Substitutions in a nanobody directed at a KfrA domain protein

The nanobody covers a largely hydrophobic surface, made of a loop and its flanking helices, on the KfrA N-terminal DNA-binding domain-containing protein from Roseateles. All structures and binding outcomes here are computed predictions, and none has been measured in an experiment.

Target sequence: MKPSKLRQLLAARTPAAPTPPPGPEQNARALIAAIDAGGIPLHPAKVNQIARELGLEVSRDDPVEATIARIRTRLAA

Starting nanobody sequence: QLQLVESGGGLVQAGGSMRLSCAASRNFIDGGMGWHRQAPGKQRELVAKIVDERTDYADSVKGRFTISRDNTKNTVYLQMNSLKVEDTAVYYCAAGNDYGVLVYWGQGTQVTVSS

Residues are numbered sequentially along each chain, without an antibody numbering scheme. In the starting design, CDR3 lies along the target loop, and its backbone forms hydrogen bonds from G100 to target L42 and H43, from L102 to target I40, and from D98 to target K46. Each candidate makes one substitution in the current lead, which is initially the starting design.

V51→I, in CDR2, is expected to give a stronger binder. Valine rests against target H43 alone, whereas isoleucine, longer by one carbon, also reaches target L42. Binder D30 gains a salt bridge with target K46 as well. Either the added hydrophobic contact or the charge pair may contribute, and this candidate becomes the current lead.

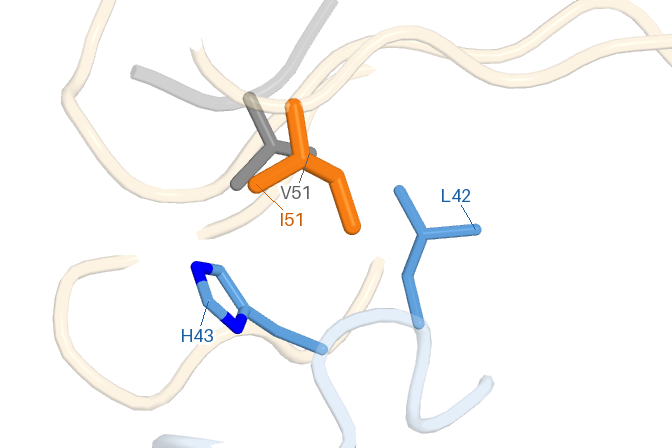
V51→I beside target L42 and H43, with the old side chain in gray, the new one in orange and target residues in blue. Here and below, any dashes link polar atoms that lie close in one sampled model; only those that persist from model to model count as bonds in the text.

With G31→N in CDR1, predicted binding is essentially unchanged. Glycine grazes target L42, H43 and K46, and asparagine only brushes the latter two. The salt bridge from binder D30 disappears, and binder R54 approaches the similarly charged target R60. Neither shift carries an evident net cost, and the current lead keeps G31.

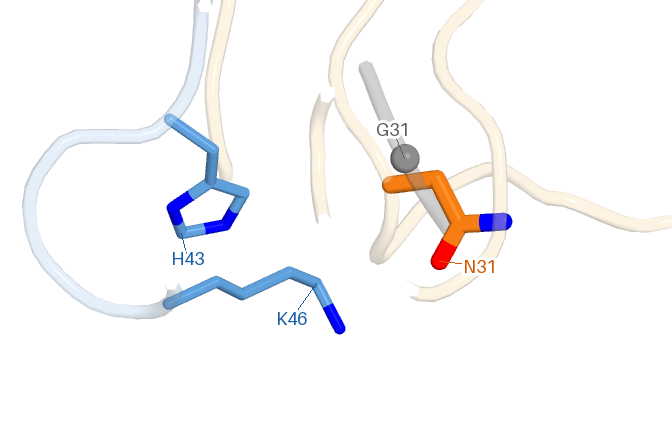
G31→N with target H43 and K46.

The CDR1 candidate D30→L is expected to be a much weaker binder. Leucine cannot pair with the positive charge of target K46 as aspartate does, and the nanobody has no reliable placement on the target. The missing charge may matter, although G31→N loses the same salt bridge without penalty, so that contact is unlikely to be the whole explanation.

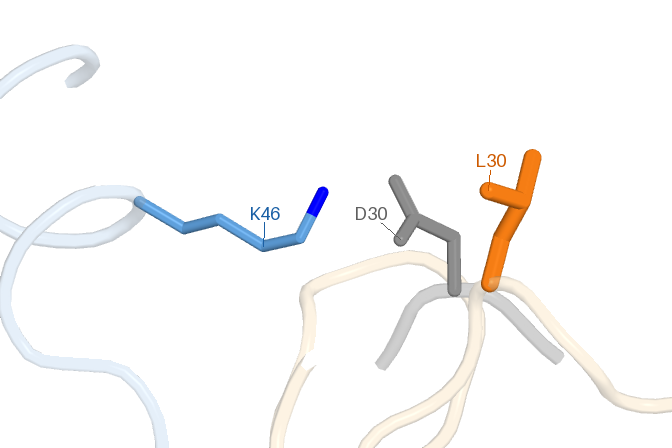
D30→L, laid onto the earlier design's pose, with target K46.

G100→L, in CDR3, sharply weakens predicted binding. Glycine hydrogen-bonds through its backbone to the backbone of target L42 and H43, while the leucine variant has an uncertain binding mode. Such close pairing of main chains probably leaves little room for a side chain.

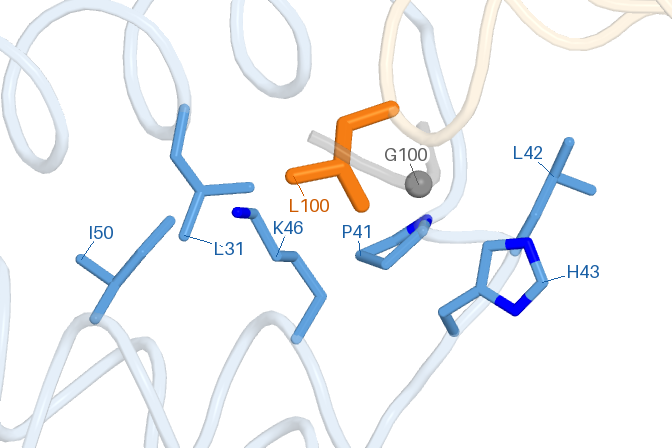
G100→L among target L31, P41, L42, H43, K46 and I50.

A much weaker binder is expected from V101→F in CDR3. Valine nestles among target A34, I35, G39, I40 and P41, where helix meets loop. Phenylalanine yields no dependable complex, plausibly because its ring is too large for a hollow that suits a small, branched side chain.

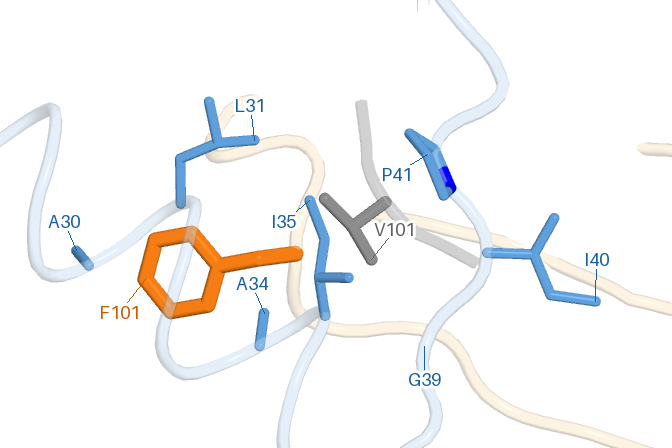
V101→F, superimposed on the earlier design's pose, with target A30, L31, A34, I35, G39, I40 and P41.

Y99→N, also in CDR3, is expected to make the nanobody a far weaker binder. In the current lead, tyrosine lies across target N27, A30, L31 and I50. The variant cannot be positioned with confidence, and a short, polar asparagine presumably fails to cover this mostly nonpolar helical surface as the ring does.

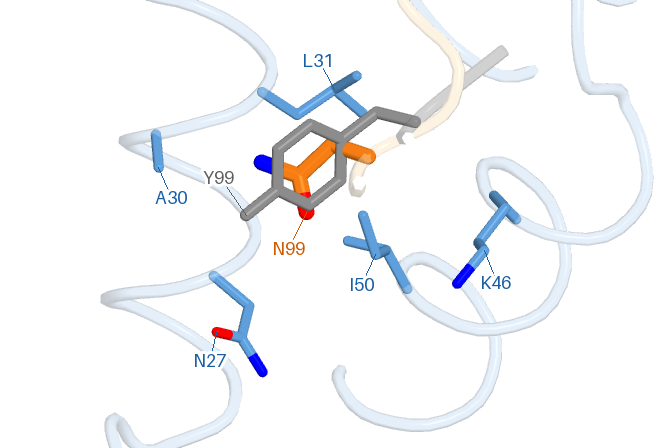
Y99→N with target N27, A30, L31, K46 and I50.

For V103→L, further along CDR3, predicted binding falls steeply. Valine only skims target A34 and G39, yet leucine leaves the orientation of the nanobody unresolved. These light contacts do not explain so large an effect from a conservative substitution.

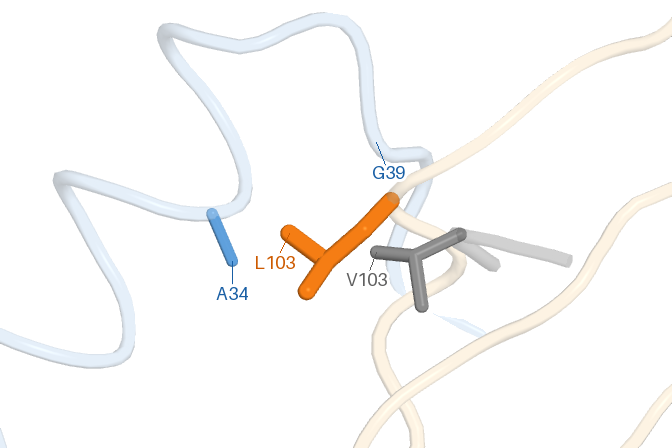
V103→L near target A34 and G39.

The candidate carrying D56→Y in CDR2 is expected to be a much weaker binder. Aspartate has no persistent contact with the target, and tyrosine gives no trustworthy bound structure. An indirect effect on the shape of CDR2 is possible, but the contacts offer no explanation.

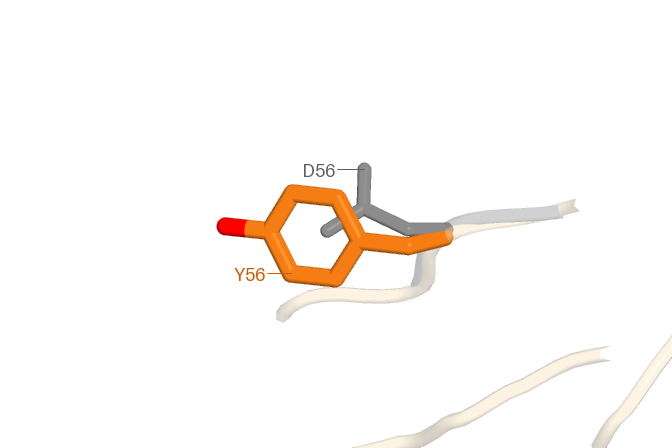
D56→Y, laid onto the earlier design's pose, with no target residue close enough to be drawn.

I51→H, in CDR2, is expected to yield a far weaker binder. Isoleucine sits against target L42 and H43, whereas histidine leaves the complex poorly defined. Both valine and isoleucine support an interface here, which suggests that the site prefers a branched aliphatic group to a polar ring.

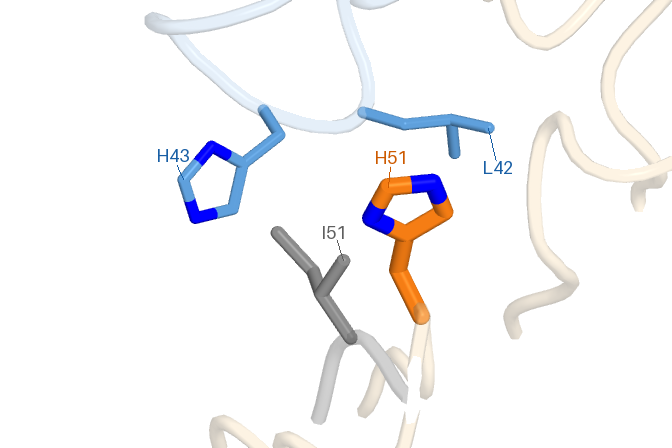
I51→H beside target L42 and H43.

With G32→A in CDR1, the nanobody is expected to be a weaker binder. Both residues make only glancing contact with target L42, but binder I51 loses its contact with that leucine and binder D30 loses its salt bridge to target K46. The added methyl group may shift CDR1 and its neighbours.

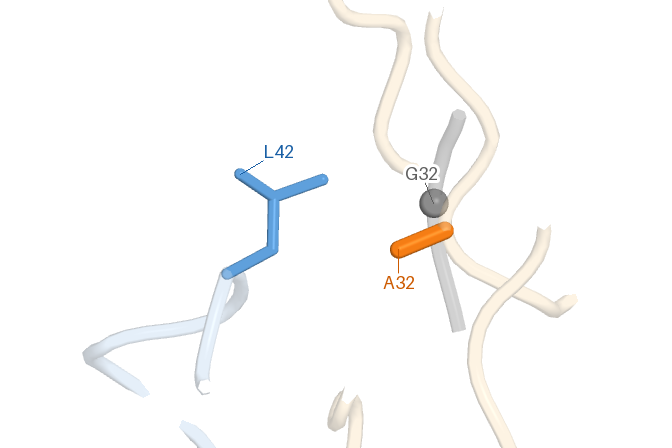
G32→A near target L42.

Predicted binding is much weaker after D30→Y in CDR1. A bulky, neutral ring replaces the carboxylate that pairs with target K46, and no reliable binding mode emerges. Together with the leucine result, this points to a preference for a small or acidic residue.

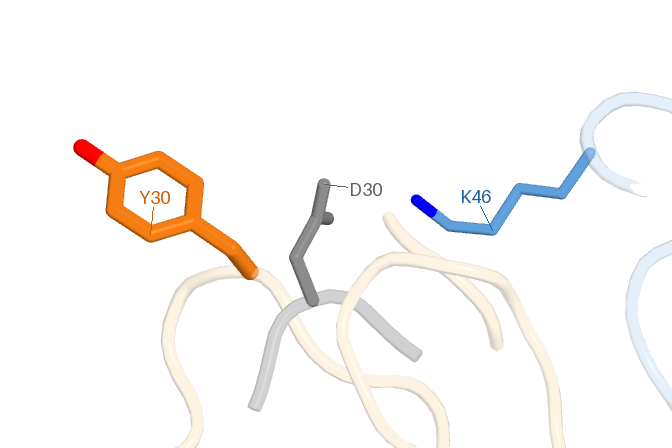
D30→Y, superimposed on the earlier design's pose, with target K46.

The CDR3 candidate G100→S is expected to be a far weaker binder. Where glycine pairs with the backbone of target L42 and H43, serine gives no well-defined complex. Since a small polar side chain fails as leucine does, the position probably needs the compactness of glycine or the backbone angles it allows.

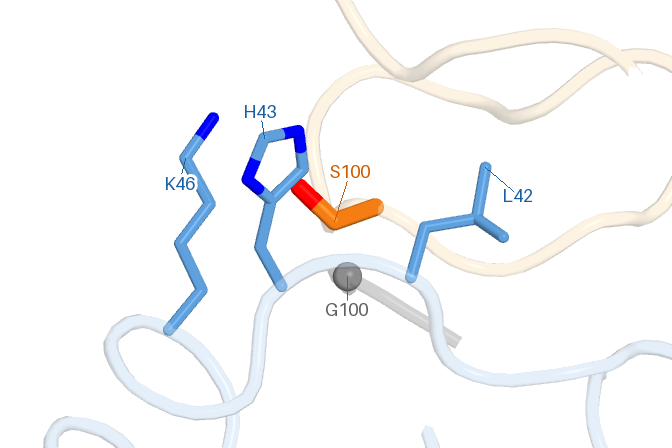
G100→S with target L42, H43 and K46.

K49→P, in CDR2, greatly reduces predicted affinity. Lysine lies against target L42 and hydrogen-bonds to its backbone, while the proline variant cannot be placed reliably. Proline lacks both the reach and the hydrogen-bond donors of lysine, and it may also distort the nanobody's own strand.

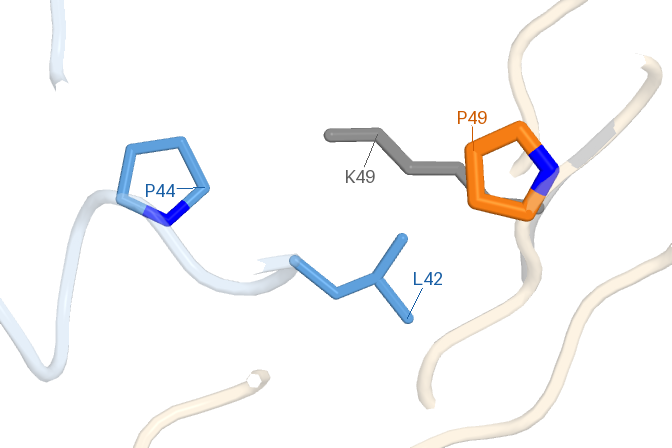
K49→P, laid onto the earlier design's pose, with target L42 and P44.

A stronger binder is expected from L102→W in CDR3. Tryptophan keeps the backbone hydrogen bond to target I40 and the contacts with target I40 and L42. The packing around target L42 changes, as binder framework residue L46 now touches it and binder K49 and I51 cease to pack against it. The broad indole may cover this hydrophobic patch better than leucine. This candidate becomes the current lead, carrying I51 and W102.

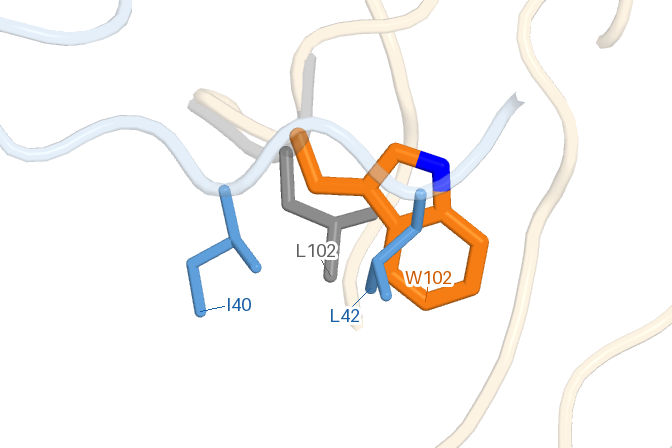
L102→W beside target I40 and L42.

I29→D, in CDR1, is expected to make a stronger binder. Neither residue has a lasting contact with the target, so the contacts do not account for the gain. Aspartate may simply be better suited to facing solvent, or may favor a useful loop shape. D29 joins I51 and W102 in the current lead.

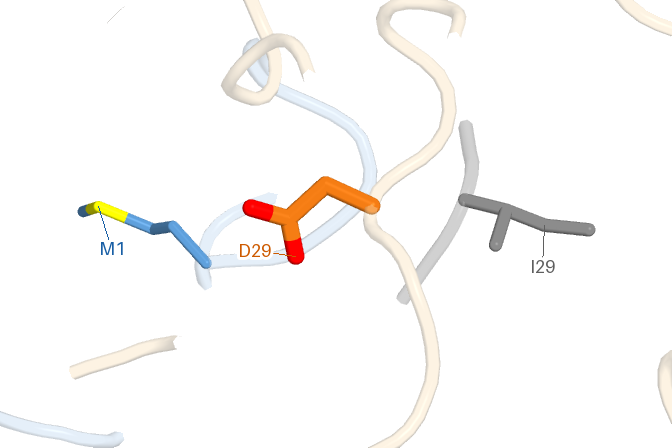
I29→D with target M1.

W102→L, which restores the original CDR3 residue, is expected to give a much weaker binder. The backbone hydrogen bond to target I40 persists, and leucine touches target I40 and L42 where tryptophan in the current lead packs only against L42. Binder K49 and I51 regain their packing on target L42, and binder L46 loses it. Tryptophan is thus preferred with either residue at binder position 29, and a longer list of contacts need not mean stronger predicted binding.

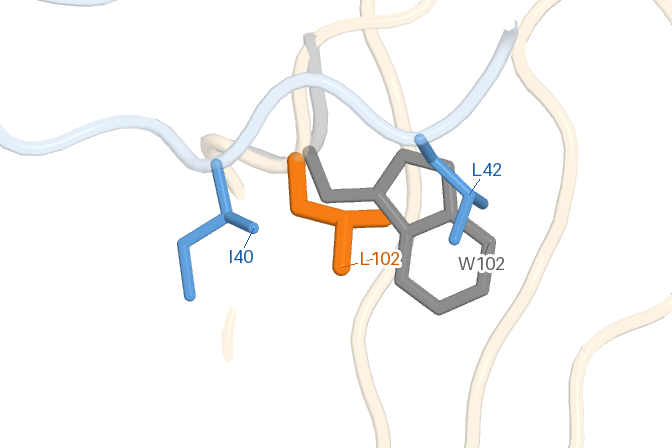
W102→L beside target I40 and L42.

When D30→L is made alongside D29 and W102, the candidate is expected to be a far weaker binder. This time a complex is defined, with a hydrogen bond from the L30 backbone to target H43 in place of the salt bridge to target K46. Apparently neither that bond nor the neighbouring binder D29 makes up for the lost aspartate, and D30 is retained.

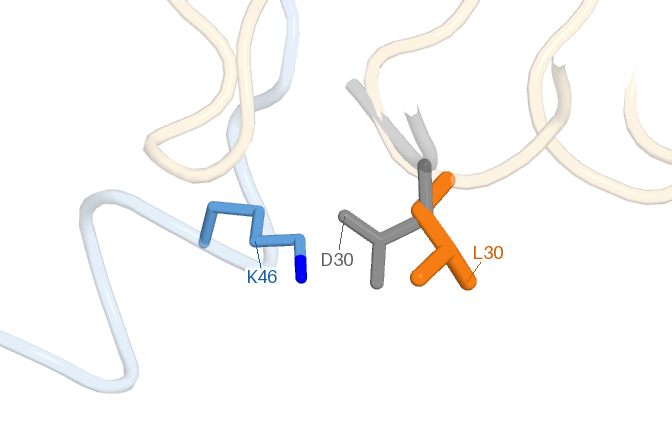
D30→L with target K46.

The best design overall combines I29→D, V51→I and L102→W. It has a confidently predicted interface and is expected to be a much stronger binder than the starting design.

Final nanobody sequence: QLQLVESGGGLVQAGGSMRLSCAASRNFDDGGMGWHRQAPGKQRELVAKIIDERTDYADSVKGRFTISRDNTKNTVYLQMNSLKVEDTAVYYCAAGNDYGVWVYWGQGTQVTVSS

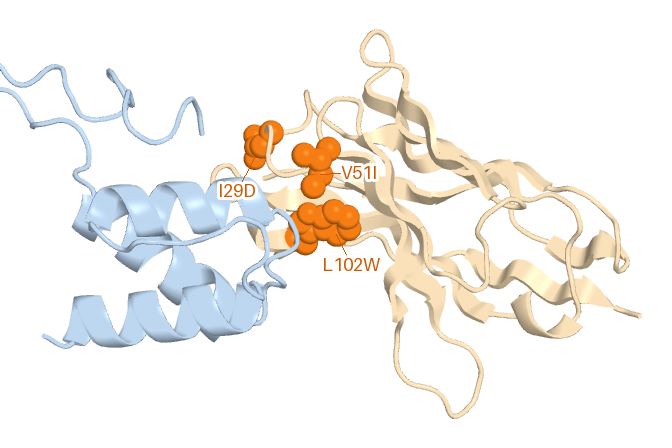
The whole final complex, with the target in pale blue, the binder in pale orange and side chains that differ from the start as orange spheres.

The predictions favor a binder whose CDR3 backbone pairs with the target loop at I40, L42 and H43, with hydrophobic side chains of the appropriate size around it. On the binder, that means aromatic tyrosine at 99, glycine at 100, compact valine at 101 and broad tryptophan at 102, supported by framework L46 and W105 against target L42 and I40, respectively. They also favor binder lysine at 49 to reach the target backbone, isoleucine at 51 against target H43, and aspartate at 30 opposite target K46. Aspartate at binder position 29 helps without a steady contact.

In the binder, the predictions disfavor side chains at 100 or 32, extra bulk at 101 or 103, a small polar residue at 99, proline at 49, histidine at 51, and large neutral residues at 30 or 56. Binder positions 32, 56 and 103 show that a residue with little or no target contact is not necessarily free to change.